Scientist: The binder covers a patch of helices and loops, mixing charged and hydrophobic side chains, on a Tyr recombinase domain-containing protein from Crocosphaera.

The target sequence is: MKSNKRGQASIMTREQIKALYNNASPDLRLFLQIFRYTGERPQAVLSLEQNICYHEDGTVKDRLLFKGITRKQAAGKPAKDRVVLVREELKKELDCYDRPNSIYMFASPRNLSKPLTYHGLRYRFEKLLEKCGFQHHNFSLYSYRRTVADKLSRQDLTPKELMDAMGWKSYSSAIPYMEVDREVVDNAIRSLD

The starting minibinder, our first template, is: MTEAEKIEFYQELFGFLMAGASDFSVEGMARIINKALRREGLTYADLMRHEVGRRLYESFVREKLTPEQRAELERLLREN

Backbone model:
Amino acid sequence: MKSNKRGQASIMTREQIKALYNNASPDLRLFLQIFRYTGERPQAVLSLEQNICYHEDGTVKDRLLFKGITRKQAAGKPAKDRVVLVREELKKELDCYDRPNSIYMFASPRNLSKPLTYHGLRYRFEKLLEKCGFQHHNFSLYSYRRTVADKLSRQDLTPKELMDAMGWKSYSSAIPYMEVDREVVDNAIRSLD
Amino acid sequence: MTEAEKIEFYQELFGFLMAGASDFSVEGMARIINKALRREGLTYADLMRHEVGRRLYESFVREKLTPEQRAELERLLREN
């Protein structure tokens, strides 16, 4: 991945992630915890609708579906759909979340019929970094995804299992469908610290 | 492994790395490559001696890494 220094976000320690969580407003907290436990890209998380996260009876679903079209890569190619286990810690956060009167998980404060914008989220995150004293670190919203990728790369996963866990689309269209051991991938997600 | 199986393995490995490059550090890439090779009983030297494997590696590093990142990756791969 060729990038200038500013385009490649640094990974975060557990302590830094905790500090960001502890200093964030409630809706930002949930956004960050989804990042922490799924590693998903900001645009895909911003696009989440409440019916993805909750059953009609209000209980939290066991898995989140991130649609590939919302996960478009920088090269203009769409990523595949990604289904991610909702681990217990994230389920507790979702259970307690005071949901907006909106179809979206994270609605614009100015218009509940629209999601929070990427620029709005980025601004809030930059202010949070300043609040925590992290303004001089090379952190961004993508730091969460890089941190998850780093942790998963340390686990004993096959390339296919790692691809599934991160939701990458391979350039080789000849890669066979899913010889992925789902329990191996689920256990890897459960073990993110 | 047959020659065809080895080609398919290298194609799959570098296909994954091409897709995921923006998410990993150089150290992460080295771990992915080393684990994948080790799982198949192959070494970095085996990769560099294999015509298709080496060409896929070269395409990956030229497209995705700076010269500095490539040097660090190769240092990490040779240490294994």

Colleague: Every structure and binding effect here, however plausible, is computed rather than measured.

Scientist: Take F16M+K35A. Binder Phe16 rests on target Pro159, Lys160, Met163 and Ser170, while Lys35 hydrogen-bonds to the target backbone from Ser153 to Gln155.

Colleague: The pair is predicted to boost binding greatly and becomes the template. Met16 keeps target Pro159 and Met163 and reaches Leu162 and Trp168; Ala35 has no lasting contact. A flexible chain may suit this hydrophobic patch, though either substitution could be responsible.

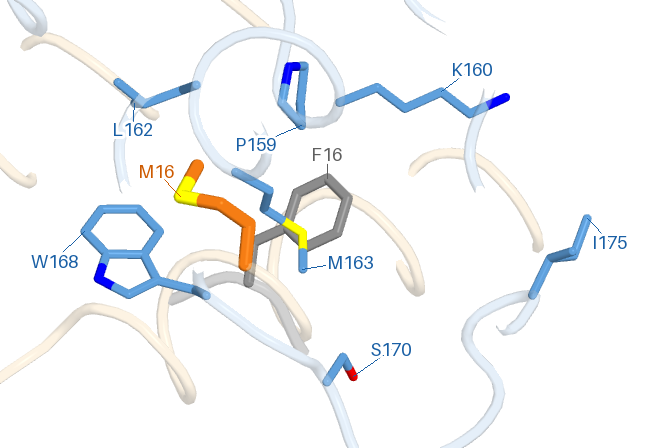
F16M near target Pro159, Leu162 and Trp168, with the old side chain gray, the new orange and target residues blue. In every panel, a dashed line is a polar contact in that particular model; only those that persist from model to model count as bonds in the text.

Scientist: What about Q11F+E12D+D23S+F24N? Gln11 has no steady partner, Glu12 pairs with target Lys160, Asp23 salt-bridges target Arg145 and hydrogen-bonds to Trp168, and Phe24 lies against target Ala149, Leu162 and Trp168.

Colleague: It comes out far behind in the prediction. The binder cannot be placed reliably, perhaps because several anchors change together.

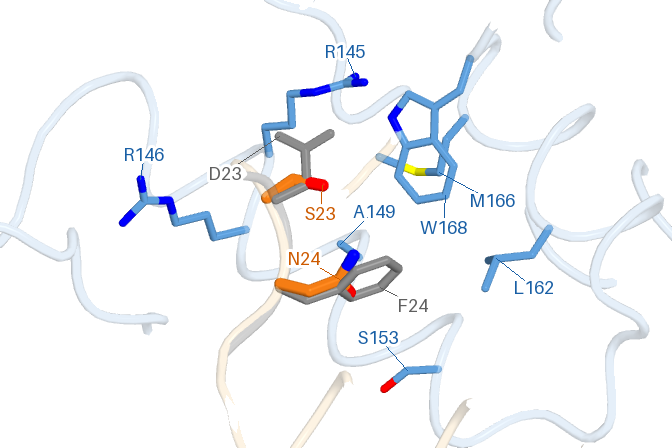
D23S+F24N, overlaid on the template's pose, near target Arg145 and Trp168.

Scientist: And D23F+M48R? Asp23 has that bridge to target Arg145; Met48, in binder helix 3, has no regular contact.

Colleague: Predicted affinity is lower. Phe23 meets target Arg145, Ala149 and Trp168 without the polar bonds, a likely cost, and binder Phe24 and Ile32 lose target Leu162. Arg48 stays unengaged.

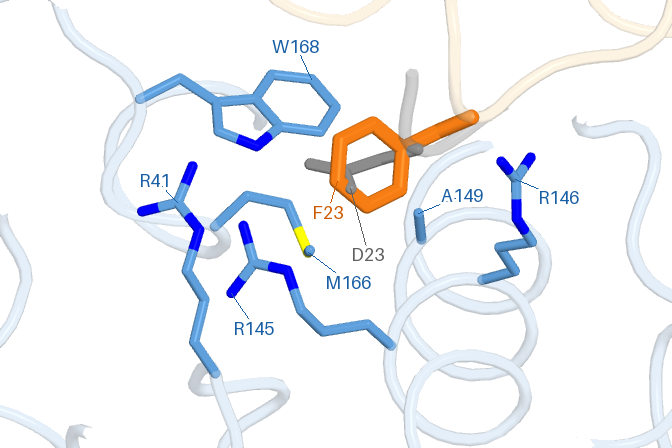
D23F beside target Arg145, Ala149 and Trp168.

Scientist: A36N changes a helix 2 alanine with no stable target contact. What happens?

Colleague: It is predicted to be advantageous and joins the template. Asn36 reaches target Pro159, which plausibly outweighs binder Phe24 slipping off target Leu162.

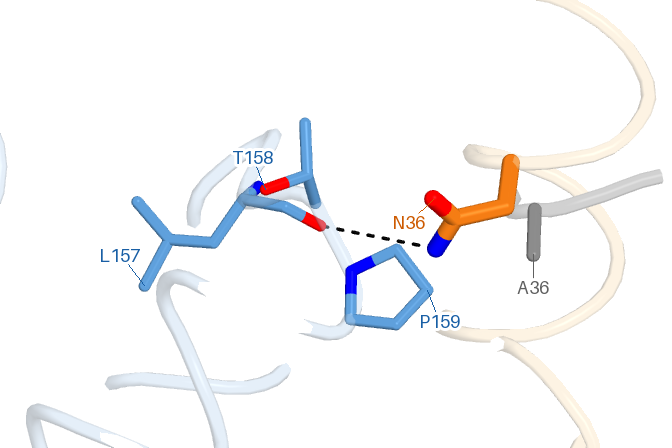
A36N beside target Leu157, Thr158 and Pro159.

Scientist: How does A19F+D23E+R55A+T66S fare? Ala19 and Asp23 both touch target Trp168, Arg55 has no steady partner, and Thr66 grazes target Lys2.

Colleague: It is inferior by the score. Phe19 still meets target Trp168, Ala55 is unengaged, and Ser66 brushes target Lys5. Glu23 keeps the bridge to target Arg145 but loses the Trp168 hydrogen bond, so the longer acid may fit less well.

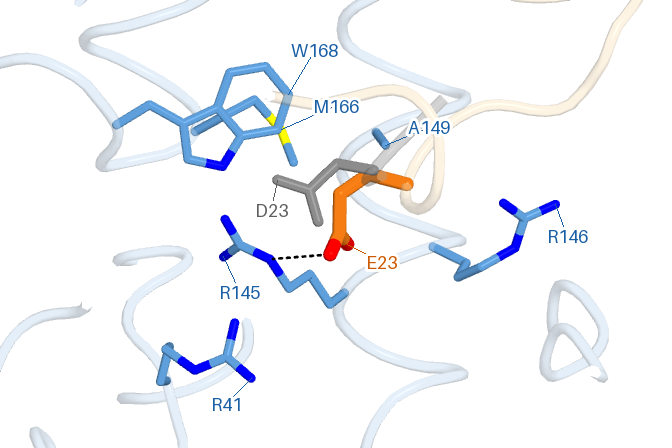
D23E near target Arg145, Met166 and Trp168.

Scientist: What does D23H do alone, replacing the acid facing target Arg145?

Colleague: It is predicted to diminish binding. His23 hydrogen-bonds to target Arg145 and leans on Trp168, but the salt bridge disappears, suggesting that negative charge matters here.

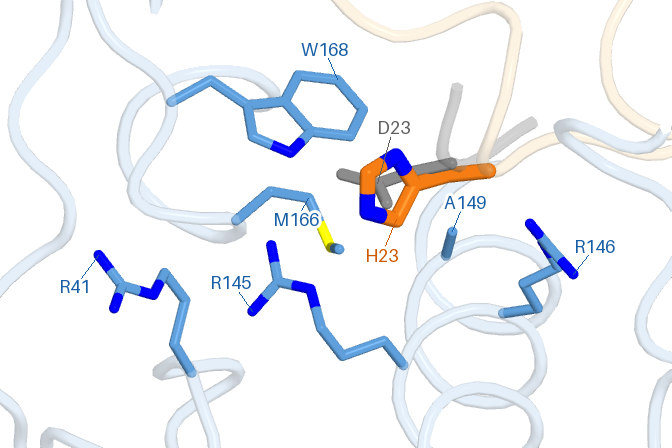
D23H beside target Arg145 and Trp168.

Scientist: Consider R31K+I32L in helix 2. Arg31 salt-bridges target Asp150, hydrogen-bonds to Ser153 and lies along Arg154; Ile32 contacts target Ser153 and Leu162.

Colleague: Predicted affinity is much lower. Leu32 keeps the same partners, but Lys31 retains only the like charge near target Arg154. Lysine probably cannot reproduce the reach and bonding of arginine's guanidinium group.

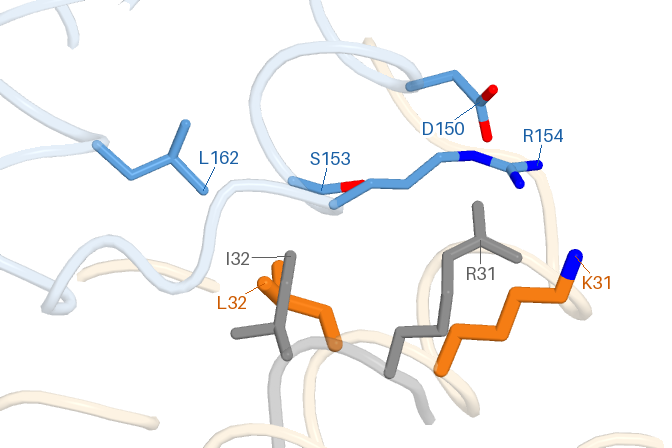
R31K+I32L near target Asp150, Ser153, Arg154 and Leu162.

Scientist: And S25E+E68D? Ser25, in a binder loop, skims target Met1 and Arg146; Glu68, in helix 5, has no lasting contact.

Colleague: The pair is predicted to be tolerated, about level with the template, which stays. Glu25 reaches target Ile11 and Asp68 remains free; gains and losses elsewhere may cancel.

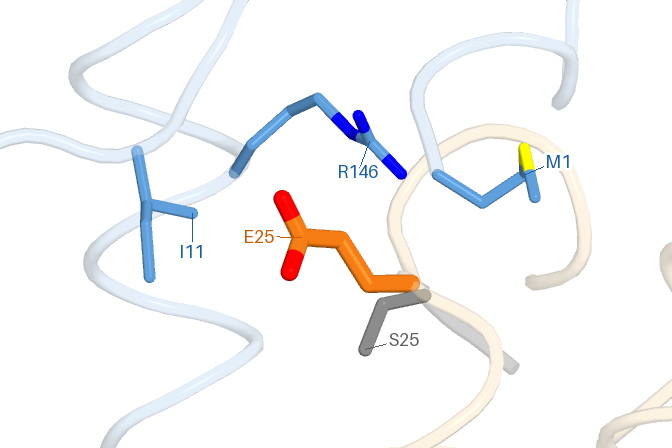
S25E near target Met1, Ile11 and Arg146.

Scientist: R31Q puts a neutral amide in place of the arginine bonded to target Asp150 and Ser153. The result?

Colleague: It is predicted to be severely damaging. Gln31 only rests against target Arg154. The lost bonds apparently matter far more than relief from charge repulsion.

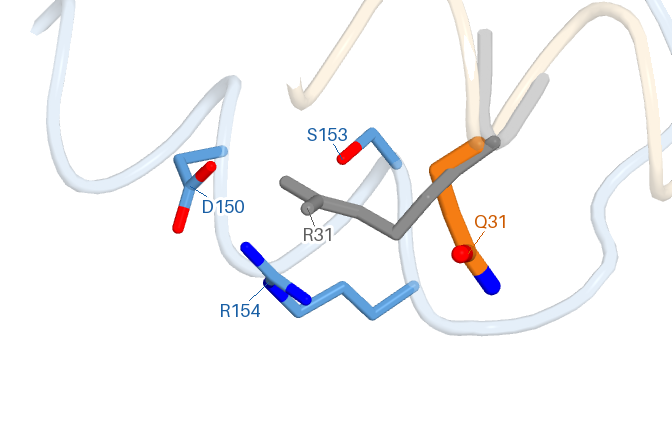
R31Q beside target Asp150, Ser153 and Arg154.

Scientist: What of G28L+R39N, also in helix 2? Gly28 lightly touches target Ser153. Arg39 salt-bridges target Asp156, bonds to its backbone and that of Leu157, and contacts Thr158.

Colleague: This variant is far inferior by the score, with no dependable binding geometry. Crowding by Leu28, loss of the Arg39 network, or both could explain it.

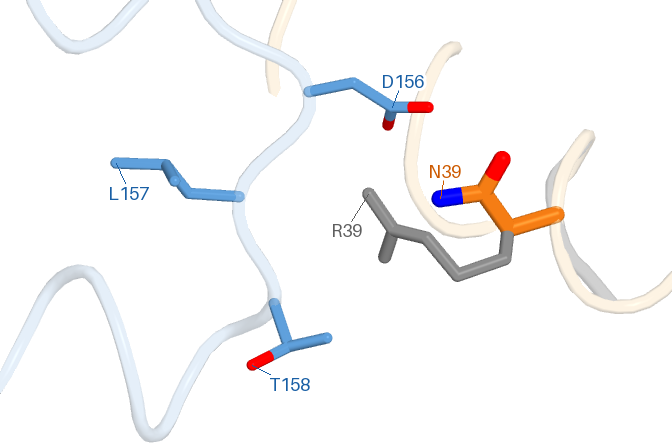
R39N, overlaid on the template's pose, near target Asp156, Leu157 and Thr158.

Scientist: Take G20V+N36I+T66Y+Q69L. Gly20 and Thr66 graze target Trp168 and Lys2 respectively, Asn36 sits on target Pro159, and Gln69 on target Met1.

Colleague: It comes out far behind in the prediction. Val20 meets target Trp168, Ile36 keeps Pro159, and Tyr66 and Leu69 lie against the target's N-terminal residues. The binder shifts, losing its bridge to target Lys160 and some hydrophobic packing, which may be the cost.

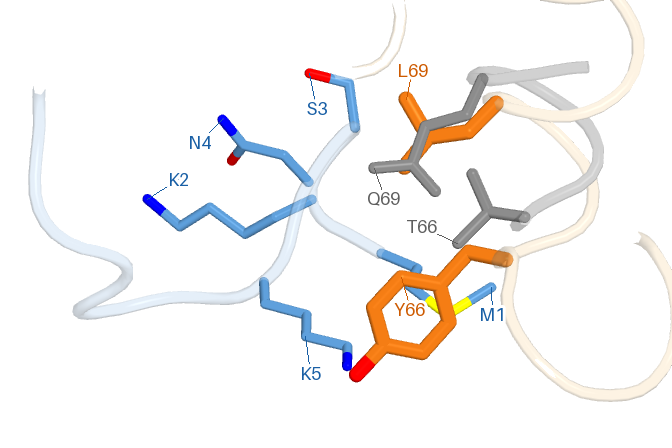
T66Y+Q69L near target Met1, Asn4 and Lys5.

Scientist: And A19W+A21L+D23M+R31Y? Ala19 touches target Trp168, Ala21 brushes target Met1, and Asp23 and Arg31 pair with target Arg145 and Asp150.

Colleague: It is predicted to diminish binding sharply. Trp19 spreads over target Met163, Trp168 and Tyr171, while Leu21 finds no steady partner. Met23 and Tyr31 still touch the target, but added packing seemingly cannot replace their predecessors' salt bridges.

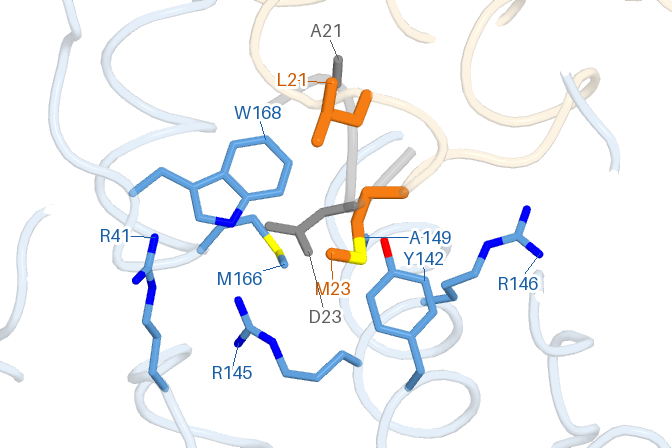
D23M+A21L with target Arg145, Arg146, Ala149 and Trp168.

Scientist: How about R31V+N36H, changing the partners of target Asp150 and Pro159?

Colleague: Predicted affinity is far lower. His36 keeps target Pro159 and bonds to the Leu157 backbone, but Val31 touches only target Arg154. Given R31Q, losing the arginine is the likelier cause.

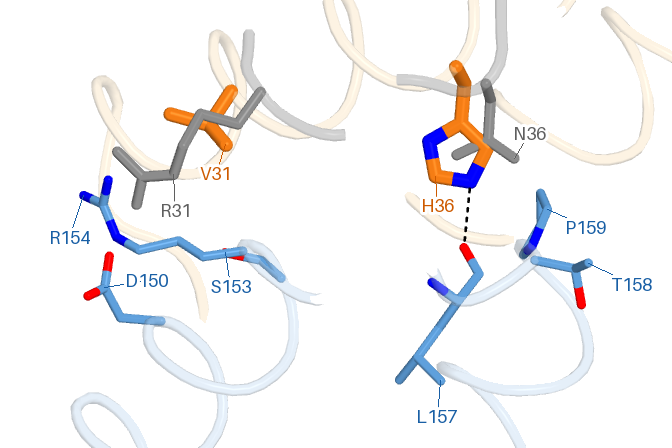
R31V+N36H near target Asp150, Arg154, Leu157 and Pro159.

Scientist: Consider M16L+A19V+S25T+E68P. Met16 covers target Pro159, Leu162, Met163 and Trp168, and Ala19 shares that tryptophan. Ser25 only skims the target, and Glu68 is free.

Colleague: It comes out ahead in the prediction and becomes the template. Leu16 keeps the same partners, Val19 adds target Gln73 and Tyr171, and Thr25 and Pro68 make little or no contact. Binder Asp23 loses its hydrogen bond to target Trp168. Broader packing by helix 1 may help, but no substitution is isolated.

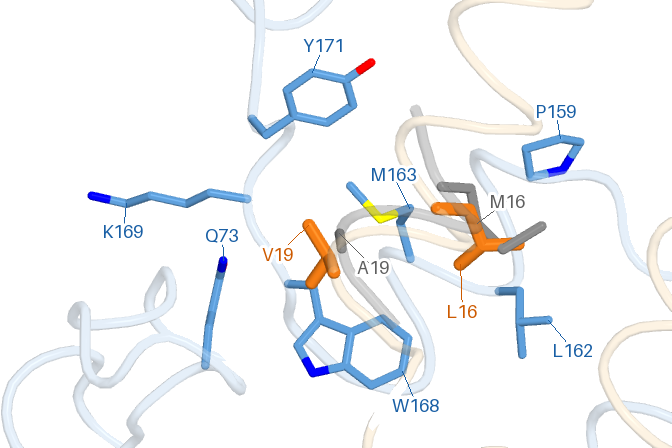
M16L+A19V near target Gln73, Met163, Trp168 and Tyr171.

Scientist: What about L13F+R31P+A35Y+N36K? Leu13 and Asn36 touch target Pro159, with Asn36 now bonded to the target's Leu157 backbone. Arg31 holds target Asp150, and Ala35 grazes target Asp156.

Colleague: It is predicted to be highly damaging, and no trustworthy placement emerges. Pro31 removes the arginine and may also distort helix 2, though the other substitutions could contribute.

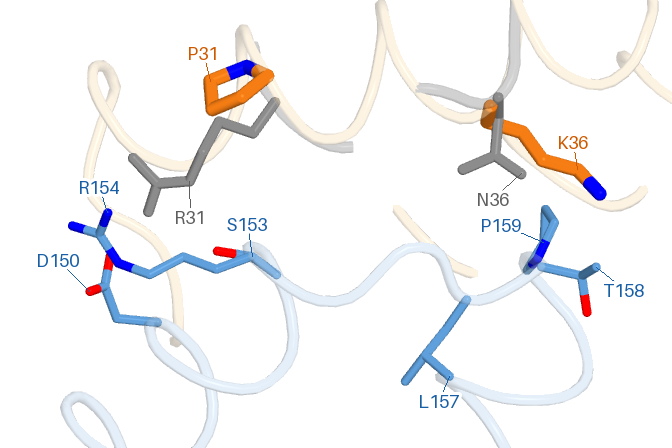
R31P+N36K, overlaid on the template's pose, near target Asp150, Leu157 and Pro159.

Scientist: And L16M+V19R+E51P+E74D? Leu16 occupies the hydrophobic patch, Val19 meets target Gln73, Trp168 and Tyr171, and neither glutamate has a steady target contact.

Colleague: It is inferior by the score. Met16 keeps the patch, and Arg19 trades target Gln73 for a bond to the Lys169 backbone. Pro51 and Asp74 stay unengaged, while binder Glu12 loses packing. Poorer fit at position 19 or a proline in helix 4 might matter; the contacts don't settle it.

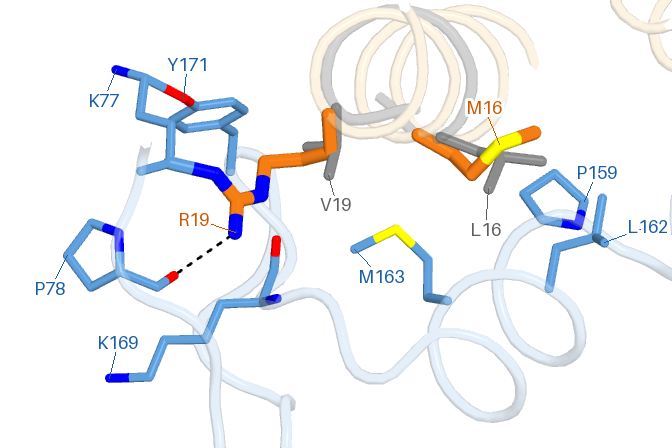
V19R+L16M near target Met163, Lys169 and Tyr171.

Scientist: Which design stands highest overall?

Colleague: The one carrying F16L+A19V+S25T+K35A+A36N+E68P, with a confidently modelled interface and far higher predicted affinity than the start.

Its sequence is: MTEAEKIEFYQELFGLLMVGASDFTVEGMARIINANLRREGLTYADLMRHEVGRRLYESFVREKLTPPQRAELERLLREN

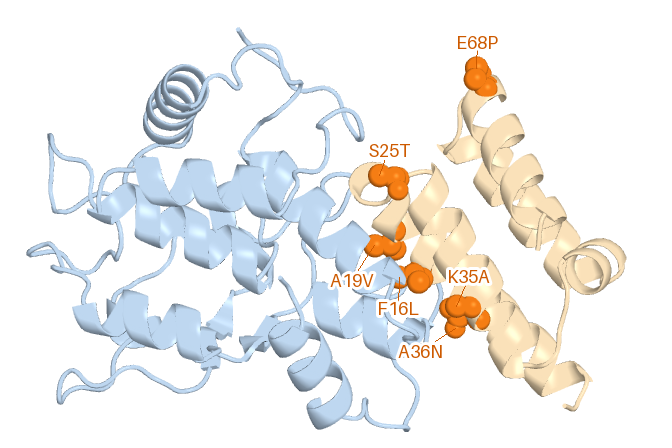
The whole final complex, target pale blue and binder pale orange, with side chains that differ from the start as orange spheres.

Scientist: So what does this target want from a binder?

Colleague: The predictions favor arginine at binder position 31, bonding to target Asp150 and Ser153, a short acid at 23 facing target Arg145, and asparagine over alanine at 36, beside target Pro159. Single substitutions support each.

On evidence from combined substitutions, they also favor leucine or methionine at 16 and a compact hydrophobic residue such as valine at 19, both against target Trp168. They favor keeping binder Phe24 on that patch, Glu12 opposite target Lys160 and Arg39 opposite target Asp156. They disfavor trading salt bridges for bulk or neutral side chains and, less certainly, a large residue at 28 or proline within helix 2.